# Designing a nanobody against TusA

The target is the sulfurtransferase TusA from *Moraxella cuniculi*.

Target sequence: MNFFGTLEQTEQSFFYQELANQLDKLSLSPDTVVAFFDARNLPCPMPLLKAKITLRSINANQALYLIATDKNSQTDLLAYCQKNALTAHSWHSDAPDGTATIYHFILLKTA

Starting nanobody, numbered sequentially along the chain: QVQLQESGGGLVQAGGSLRLSCAASRSISSFNFMNWYRQPPGMQRELVATITIDGTIYYADSVKGRFTISRDRARNTVYLQMNSLKPEDTGVYYCNAERLPPRLFGQINYWGQGTQVTVSS

Predicted complex (target, then binder):
């Protein structure tokens, strides 16, 4: 199954590697992540809004992988998770083409 | 497959109004997000407004207070009412629908062909 099939091929490899590395660091199974949302180039509060809608479709102990380019979205998403029985893991990287910082999120639904 | 058809674009003087329509070939209740984007001349496409499946609405700061997104589920149509138009609102306006697939492996995007909006000074 092509988890990132909505992305360009070079980006698919990049985000797959970023996600796999982070899941390994967290000792989480790849099967834990059941949803992906690309929220790049969306201003605050759109990444949060997209996350909220997507999280309604996953179950306890499952996670959403979301990517964004707006720095303020990191603060918004972490605050939302703290209030809503979610564990957030975040990191950042340069975009594959070097033009922006990408903020990555694994949002784990704990119950 | 989904088809989106925009209409309502045109030439208008600054301060004027236009109403864009986006007719969908299937129920708009099947989409998690309906969006309007615009692409100004020589620039990247940018988000203008969103309405979510549950009715939450977002506007870009540059259009907030001037533009209104709405939908008519019976007609499978999303609208963008654009008031107090400025020359910087000039661009091609695209309707975009996003669906979260049953297995949630990313969103599926559908795009209309676009409709030109030109705001003259």
């Amino acid at each position: 199954m092509n988890f990132f099939g909505t992305l360009e091929q070079t980006e698919q490899s990049f985000f797959y590697q970023e996600l796999a590395n982070q899941l390994d660091k967290l000792s989480l199974s790849p099967d834990t992540v059941v949803a992906f949302f690309d929220a790049r180039n969306l201003p605050c509060p759109m990444p949060l809004l997209k996350a909220k809608i997507t999280l309604r479709s996953i179950n306890a102990n499952q996670a959403l992988y979301l990517i964004a380019t707006d720095k303020n979205s990191q603060t918004d998403l972490l605050a939302y998770c703290q209030k809503n029985a979610l564990t957030a893991h975040s990191w950042h990287s340069d975009a594959p083409d070097g033009t922006a910082t990408i903020y990555h999120f694994i949002l784990l639904k704990t119950a | 497959q989904v088809q989106l058809q925009e209409s309502g674009g045109g030439l208008v003087q600054a301060g004027g109004s236009l109403r864009l329509s986006c007719a969908a070939s299937r129920s708009i209740s099947s989409f998690n997000f309906m969006n309007w984007y615009r692409q100004p001349p020589g620039m990247q496409r940018e988000l203008v407004a969103t309405i979510t499946i549950d009715g939450t609405i977002y506007y870009a700061d540059s259009v907030k207070g001037r533009f209104t997104i709405s939908r008519d589920r019976a007609r499978n149509t999303v609208y963008l009412q654009m008031n107090s138009l400025k020359p910087e609102d000039t661009g091609v306006y695209y309707c975009n629908a996003e669906r979260l697939p049953p297995r949630l492996f990313g969103q599926i995007n559908y795009w209309g062909q676009g409709t030109q909006v030109t705001v003259s000074s």

All structures and binding effects here come from computer modelling, with nothing measured in the lab.

## Around the target's K50

What does T50S + E98L + L100F do to the starting nanobody?

Result: It is predicted to be strongly deleterious, and no reliable pose emerges. Originally, binder T50 meets target M46, binder L100 lies against target F37 and T54, and binder E98 forms a salt bridge with target K50. Leucine cannot pair with that lysine, one plausible cause among the three changes.

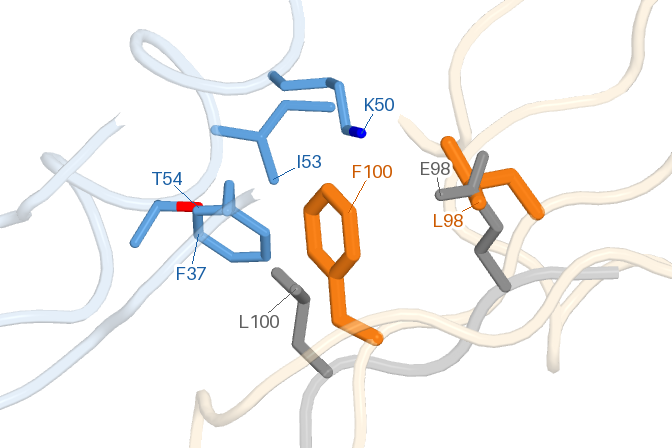
L100F and E98L near target F37, K50, I53 and T54, with old side chains gray, new ones orange and target residues blue. Only one of the repeated predictions is pictured each time, with dashes for its possible hydrogen bonds; only those that persist from model to model count as bonds in the text.

How about F33L + T56V + E98Q?

Result: Predicted affinity is lower, again with an uncertain pose. Binder F33 in CDR1 normally nestles among target F37, K50 and I53, while T56 in CDR2 touches target L49. Glutamine keeps roughly the shape of E98 without its charge, so a lost salt bridge may contribute, as may the lost ring.

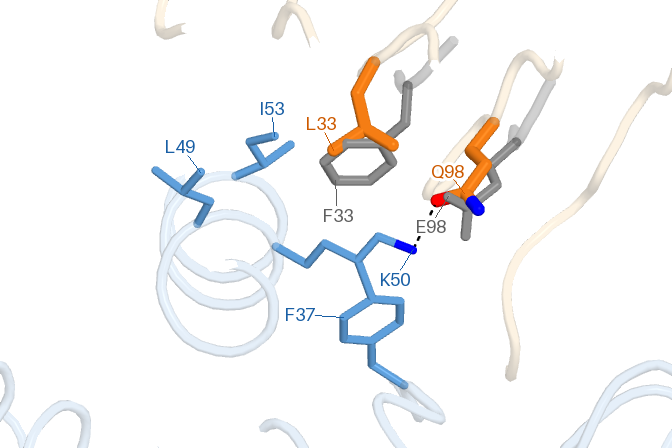
F33L and E98Q beside target F37, L49, K50 and I53.

## CDR3 and the target's N-terminal region

What happens with N32L in CDR1 + F105R in CDR3?

Result: Predicted affinity increases, and this mutant becomes the current lead. Binder L32 sits against target I53, which asparagine only grazed. Binder F105 touched target M1 and F3; arginine keeps F3, adds V34, forms a salt bridge with D31 and takes over from binder G106 in hydrogen bonding to the target's F36 backbone. Binder Q107 also bonds to that backbone, and L100 trades target T54 for A35. Either mutation could be responsible.

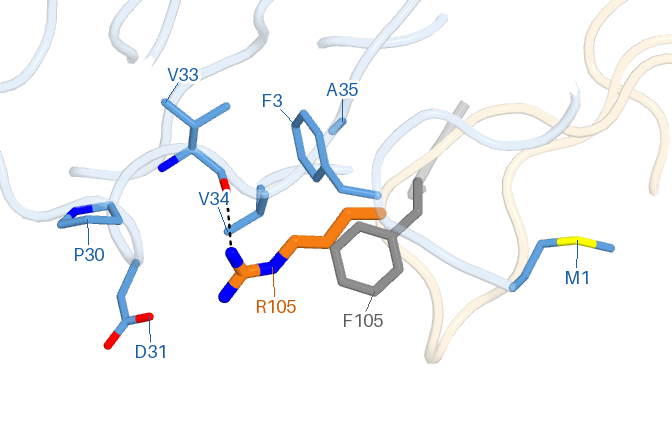
F105R among target M1, F3, D31, V34 and their neighbors.

Does L104T + I108V + N109S, all in CDR3, make a difference?

Result: It is predicted to be neutral, so the lead stays. Threonine keeps leucine's contact with target M1, the shorter valine only brushes M1, and position 109 still skims target T6. Binder Q107 loses its backbone bond to target F36 without apparent cost.

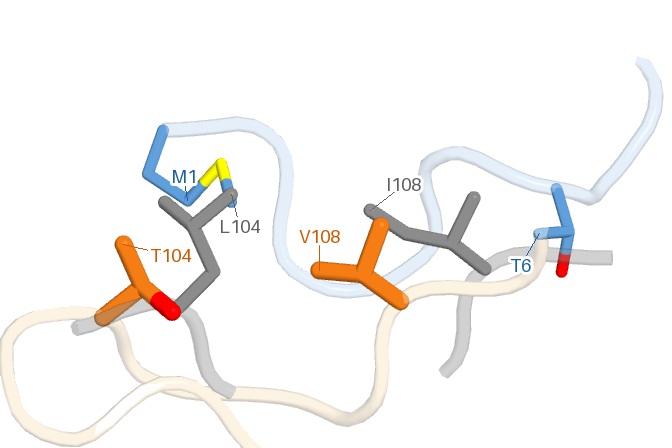
L104T and I108V with target M1 and T6.

What comes of T52V + L100I + R105K?

Result: Predicted affinity decreases sharply, and the model cannot place the nanobody with confidence. In the lead, binder T52 contacts target L49 and I53, and L100 contacts target A35. Lysine retains the charge of R105 but lacks its flat guanidinium group; charge alone may be insufficient, or the other mutations may fit poorly.

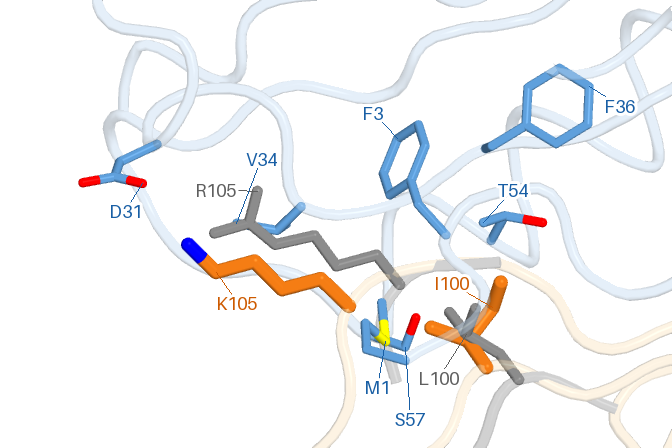
R105K and L100I with target F3, D31, V34, F36, T54 and nearby residues.

And L100I + R105S?

Result: The pair is predicted to be harmful. Binder I100 contacts target T54 instead of A35. Serine only grazes target N2 and F3, giving up arginine's salt bridge, V34 contact and F36 backbone bond, which probably explains the decline. A pose survives here, so L100I alone is unlikely to explain the previous collapse.

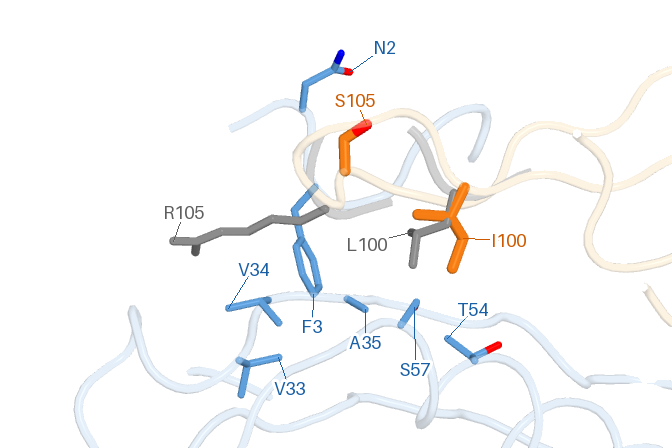
R105S and L100I near target N2, F3, V34, A35 and T54.

## The aromatic side chains and CDR3

How does the lead respond to F33M + R105M?

Result: Predicted affinity is much lower, with no dependable pose. Methionine is long and flexible, but it offers neither the ring that binder F33 sets beside target F37 nor the charge that R105 presents to target D31.

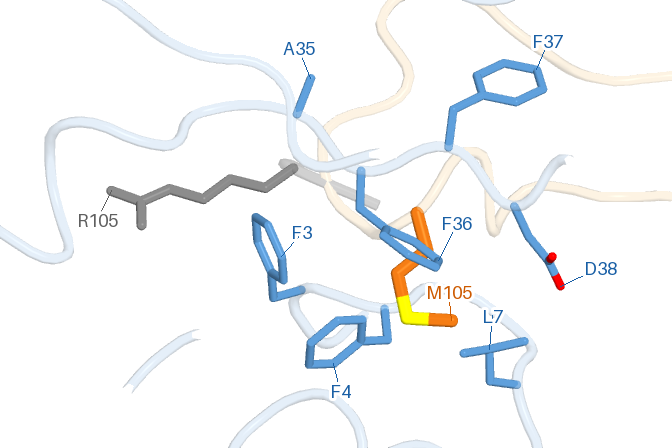
R105M overlaid on the earlier design's pose, near target F3, F4, A35, F36 and F37.

What about Y58I + E98A + R105W?

Result: This mutant is predicted to be highly deleterious, and its placement is unresolved. It removes the charged partners of target K50 and D31, along with the CDR2 tyrosine covering target P45 and M46. Their separate costs cannot be untangled.

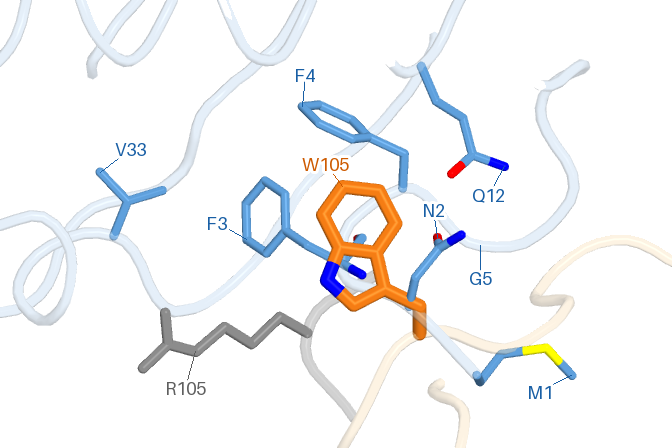
R105W laid onto the earlier design's pose, with target M1 through G5, Q12 and V33.

What is the effect of F33V + Y58K?

Result: Predicted affinity falls steeply, leaving no trustworthy pose. Valine probably underfills the space among target F37, K50 and I53, while lysine brings a charge to the nonpolar P45 and M46 patch.

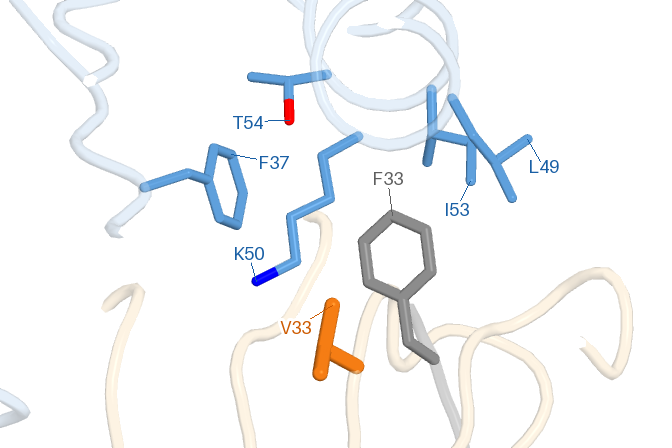
F33V facing target F37, L49, K50, I53 and T54.

How does CDR3 take L100P + L104I + I108V?

Result: The combination is predicted to be deleterious. Binder P100 loses target A35, V108 loses M1, and I104 leaves M1 for a faint touch of V34. Binder F33, D54 and R105 also lose contacts with target F37, R56 and F36, respectively. Proline restricts the backbone and may distort the loop.

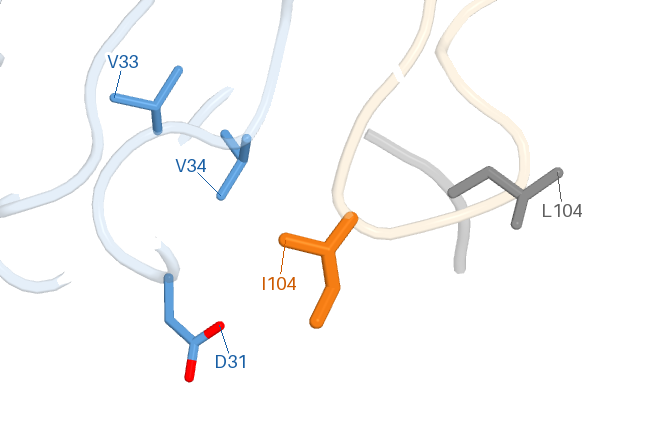
L104I near target D31, V33 and V34, with the old binder laid onto the new pose.

Where does F33Y + R105S + G106D leave the design?

Result: Predicted affinity is far lower, and no convincing pose is found. Tyrosine adds a hydroxyl to a largely nonpolar site, and serine removes the salt bridge to target D31. Aspartate replaces a flexible glycine whose backbone bonds to target F3. Any of these could contribute.

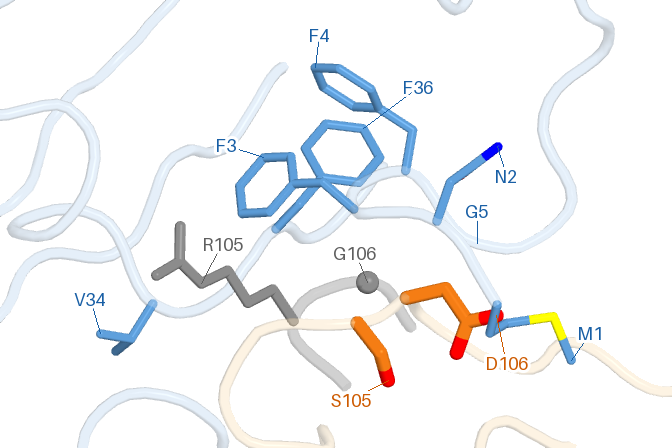
R105S and G106D superimposed on the earlier design's pose, beside target M1 through G5, V34 and F36.

What does F33W + I108V do?

Result: It is predicted to be very harmful, with the binding mode left uncertain. I108V, beside target M1, already appeared in a neutral mutant, so suspicion falls on tryptophan. Its larger ring system may not fit among target F37, K50 and I53.

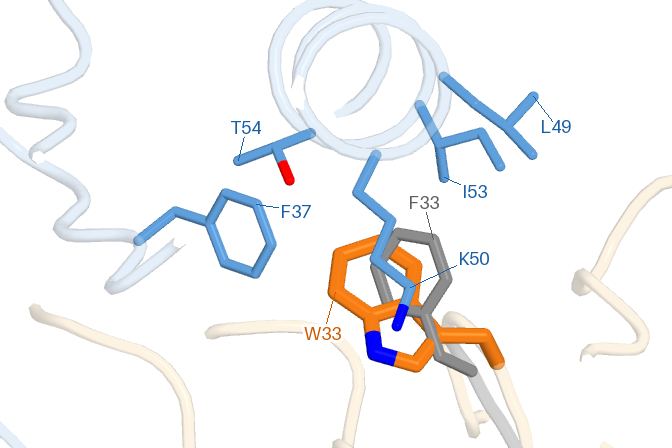
F33W against target F37, L49, K50, I53 and T54.

## The CDR3 loop and CDR2

What follows from P101G + L104T + I108V?

Result: Predicted affinity is higher, and all three mutations enter the current lead. Binder T104 moves from target M1 to N2, V108 leaves M1 to brush T6, and L100 regains target T54. Neither proline nor glycine at 101 makes a lasting contact. The earlier neutral mutant had N109S in place of P101G, which suggests that glycine may let the loop settle better.

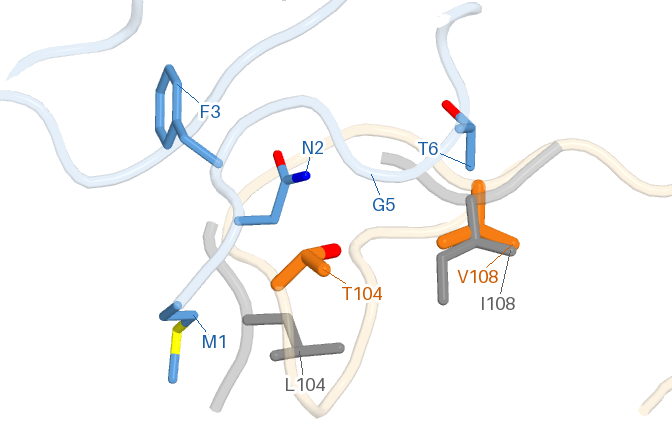
L104T and I108V alongside target M1, N2, F3, G5 and T6.

How does L32S + T52L + T104D fare?

Result: Predicted affinity decreases greatly. Binder L32 spanned target F37, I53 and T54, whereas serine just reaches I53. Binder L52 keeps target I53 but loses L49, and D104 lets go of target N2. Binder P102 picks up target I58, but F33 and E98 lose target F37, and L100 loses A35. Weaker nonpolar packing is a likely cause.

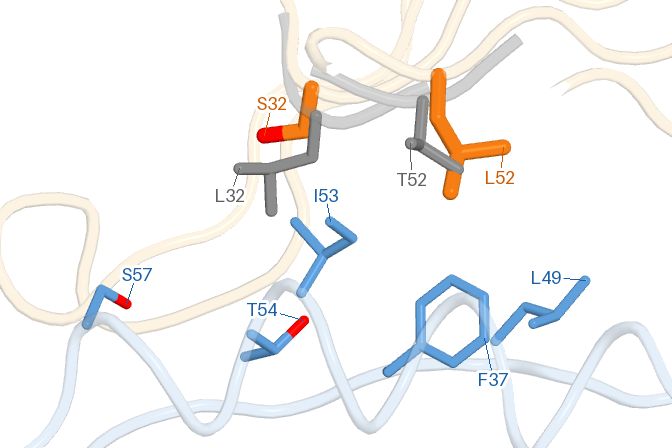
T52L and L32S with target F37, L49, I53, T54 and S57.

What about F33L + D54K + T104S?

Result: The mutant is predicted to be severely deleterious and yields no credible pose. Binder D54 forms a salt bridge with target R56, so lysine there would be expected to repel it. The mutant also removes the F33 ring and trims the side chain touching target N2.

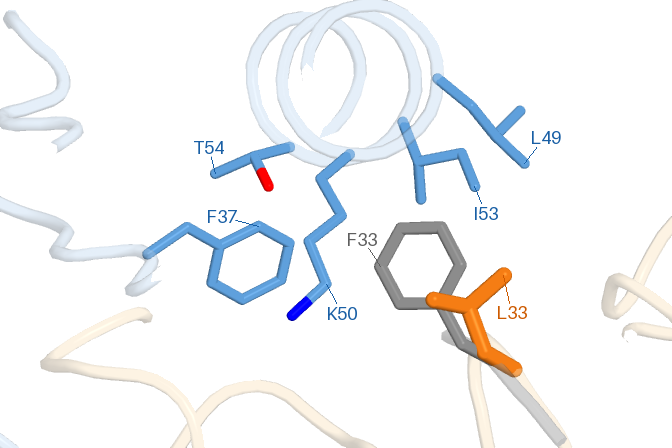
F33L amid target F37, L49, K50, I53 and T54.

What happens when the binder carries I53D + G106P?

Result: Predicted affinity is lower. Binder D53 gains a salt bridge with target R56, where isoleucine only skimmed the target's own I53. Proline touches target F3 but loses glycine's backbone bond to it. Binder R105 also loses its bond to target F36, while L100 and T104 lose A35 and N2. The CDR3 disruption seems to outweigh the new charge pair.

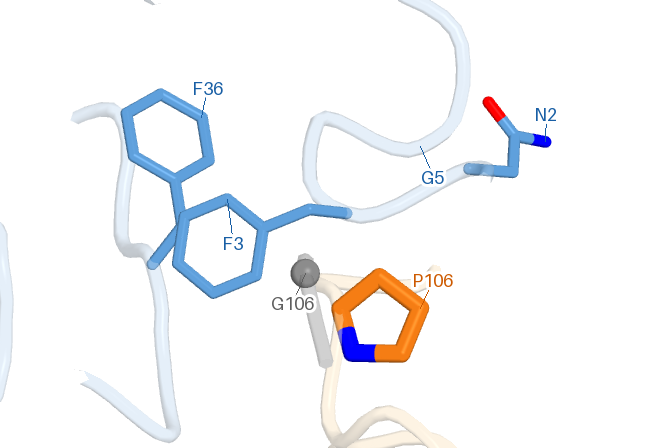
G106P next to target N2, F3, G5 and F36.

How does T52A + T104I + N109S compare with the lead?

Result: It is predicted to be strongly beneficial and becomes the current lead. Binder A52 gives up target L49 but keeps I53, I104 adds target F3 to its N2 contact, and S109 makes a backbone hydrogen bond to target T6. Binder N35 now hydrogen bonds to target K50, and D54 meets target I53. Binder L100 loses target A35, and G106 its bond to F3. Alanine may allow a closer approach while isoleucine adds nonpolar surface, though neither effect is isolated.

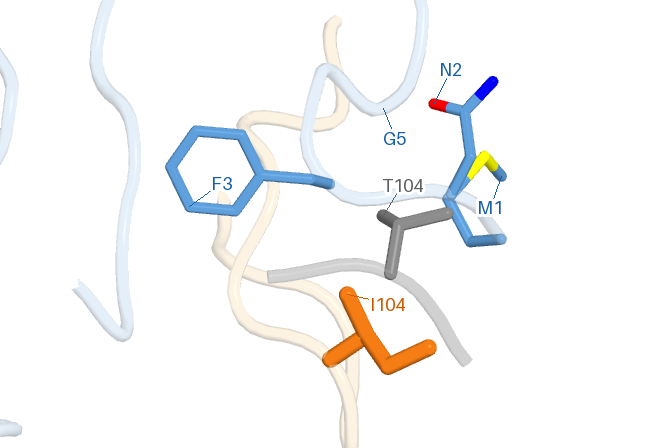
T104I with target M1, N2, F3 and G5.

## Binder positions 98 and 106

What does L32Q + E98Y + G106N do?

Result: Predicted affinity drops a long way, and the pose becomes unreliable. Glutamine puts a polar group where binder L32 meets target I53 and T54, and tyrosine removes the charge paired with target K50. Asparagine adds bulk where glycine skims the target's N-terminal loop and F36.

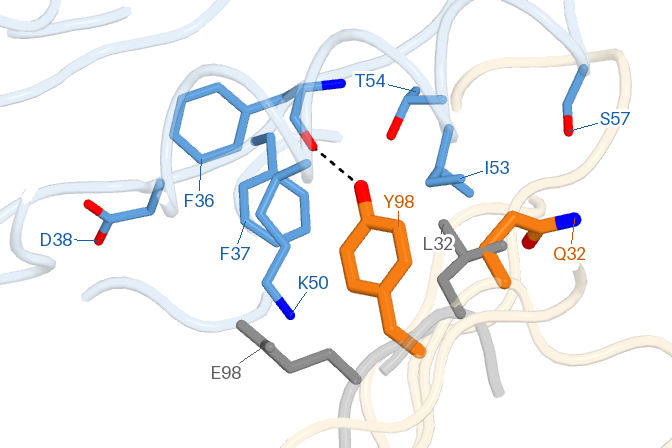
E98Y and L32Q near target F37, K50, I53, T54 and neighboring residues.

And T56A + E98Y + G106K?

Result: This is predicted to be markedly harmful, and the nanobody shifts on the target. Binder A56 hardly reaches target L49, and Y98 exchanges F37 and the K50 salt bridge for a glancing contact with T54. Binder K106 finds target F3 and V34. Binder L32 slides from target I53 toward S57, L100 moves from T54 to I58, and F33 loses F37. The missing salt bridge may have helped hold the pose.

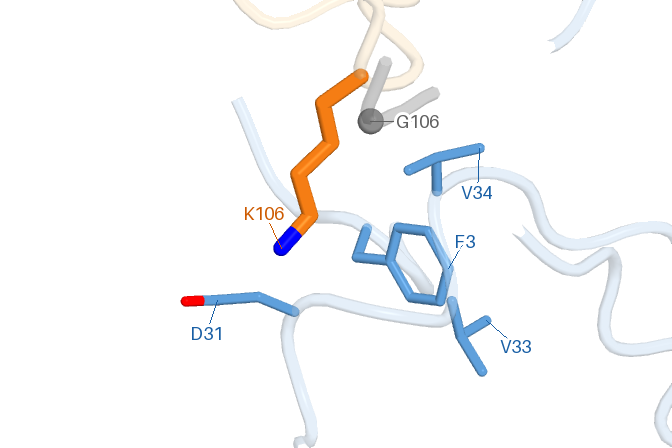
G106K near target F3, D31, V33 and V34, with the old binder superimposed on the new pose.

## What TusA wants from a binder

The best design is the T52A + T104I + N109S mutant, which also carries N32L, P101G, F105R and I108V. Its modelled interface is confident, and its predicted affinity is far above that of the start.

Final sequence: QVQLQESGGGLVQAGGSLRLSCAASRSISSFLFMNWYRQPPGMQRELVATIAIDGTIYYADSVKGRFTISRDRARNTVYLQMNSLKPEDTGVYYCNAERLGPRIRGQVSYWGQGTQVTVSS

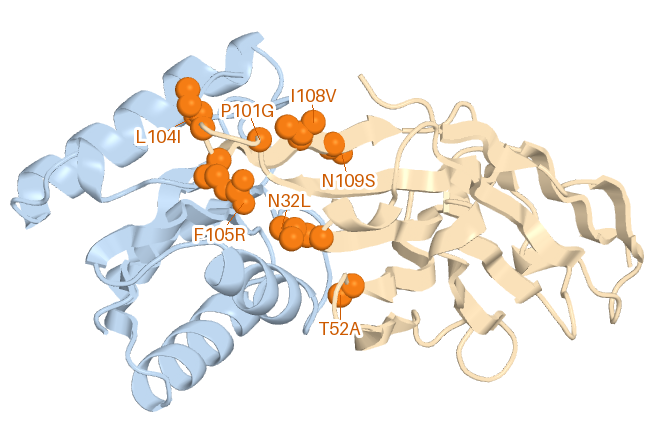
The final complex, with the target pale blue, the binder pale orange and side chains that differ from the start as orange spheres.

On the helical face, the predictions favor nonpolar cover: binder F33 among target F37, K50 and I53, L32 and L100 around target I53 and T54, and Y58, L47 and T50 over target M46. Small alanine appears to suit binder position 52. The target's basic residues call for acids, with binder E98 facing K50 and D54 facing R56.

In CDR3, the predictions favor glycine at 101 and 106, isoleucine at 104 against target F3, and arginine at 105, although its D31 salt bridge is absent from the final model. Backbone hydrogen bonds from binder R105, Q107 and S109 to the target's F36 strand and T6 hold this side of the interface.

The predictions argue against replacing binder F33, E98 or R105, putting polar residues at 32 or a positive charge at 54, and stiffening CDR3 with proline at 100 or 106. Because every mutant combines changes, these single-position preferences remain inferences.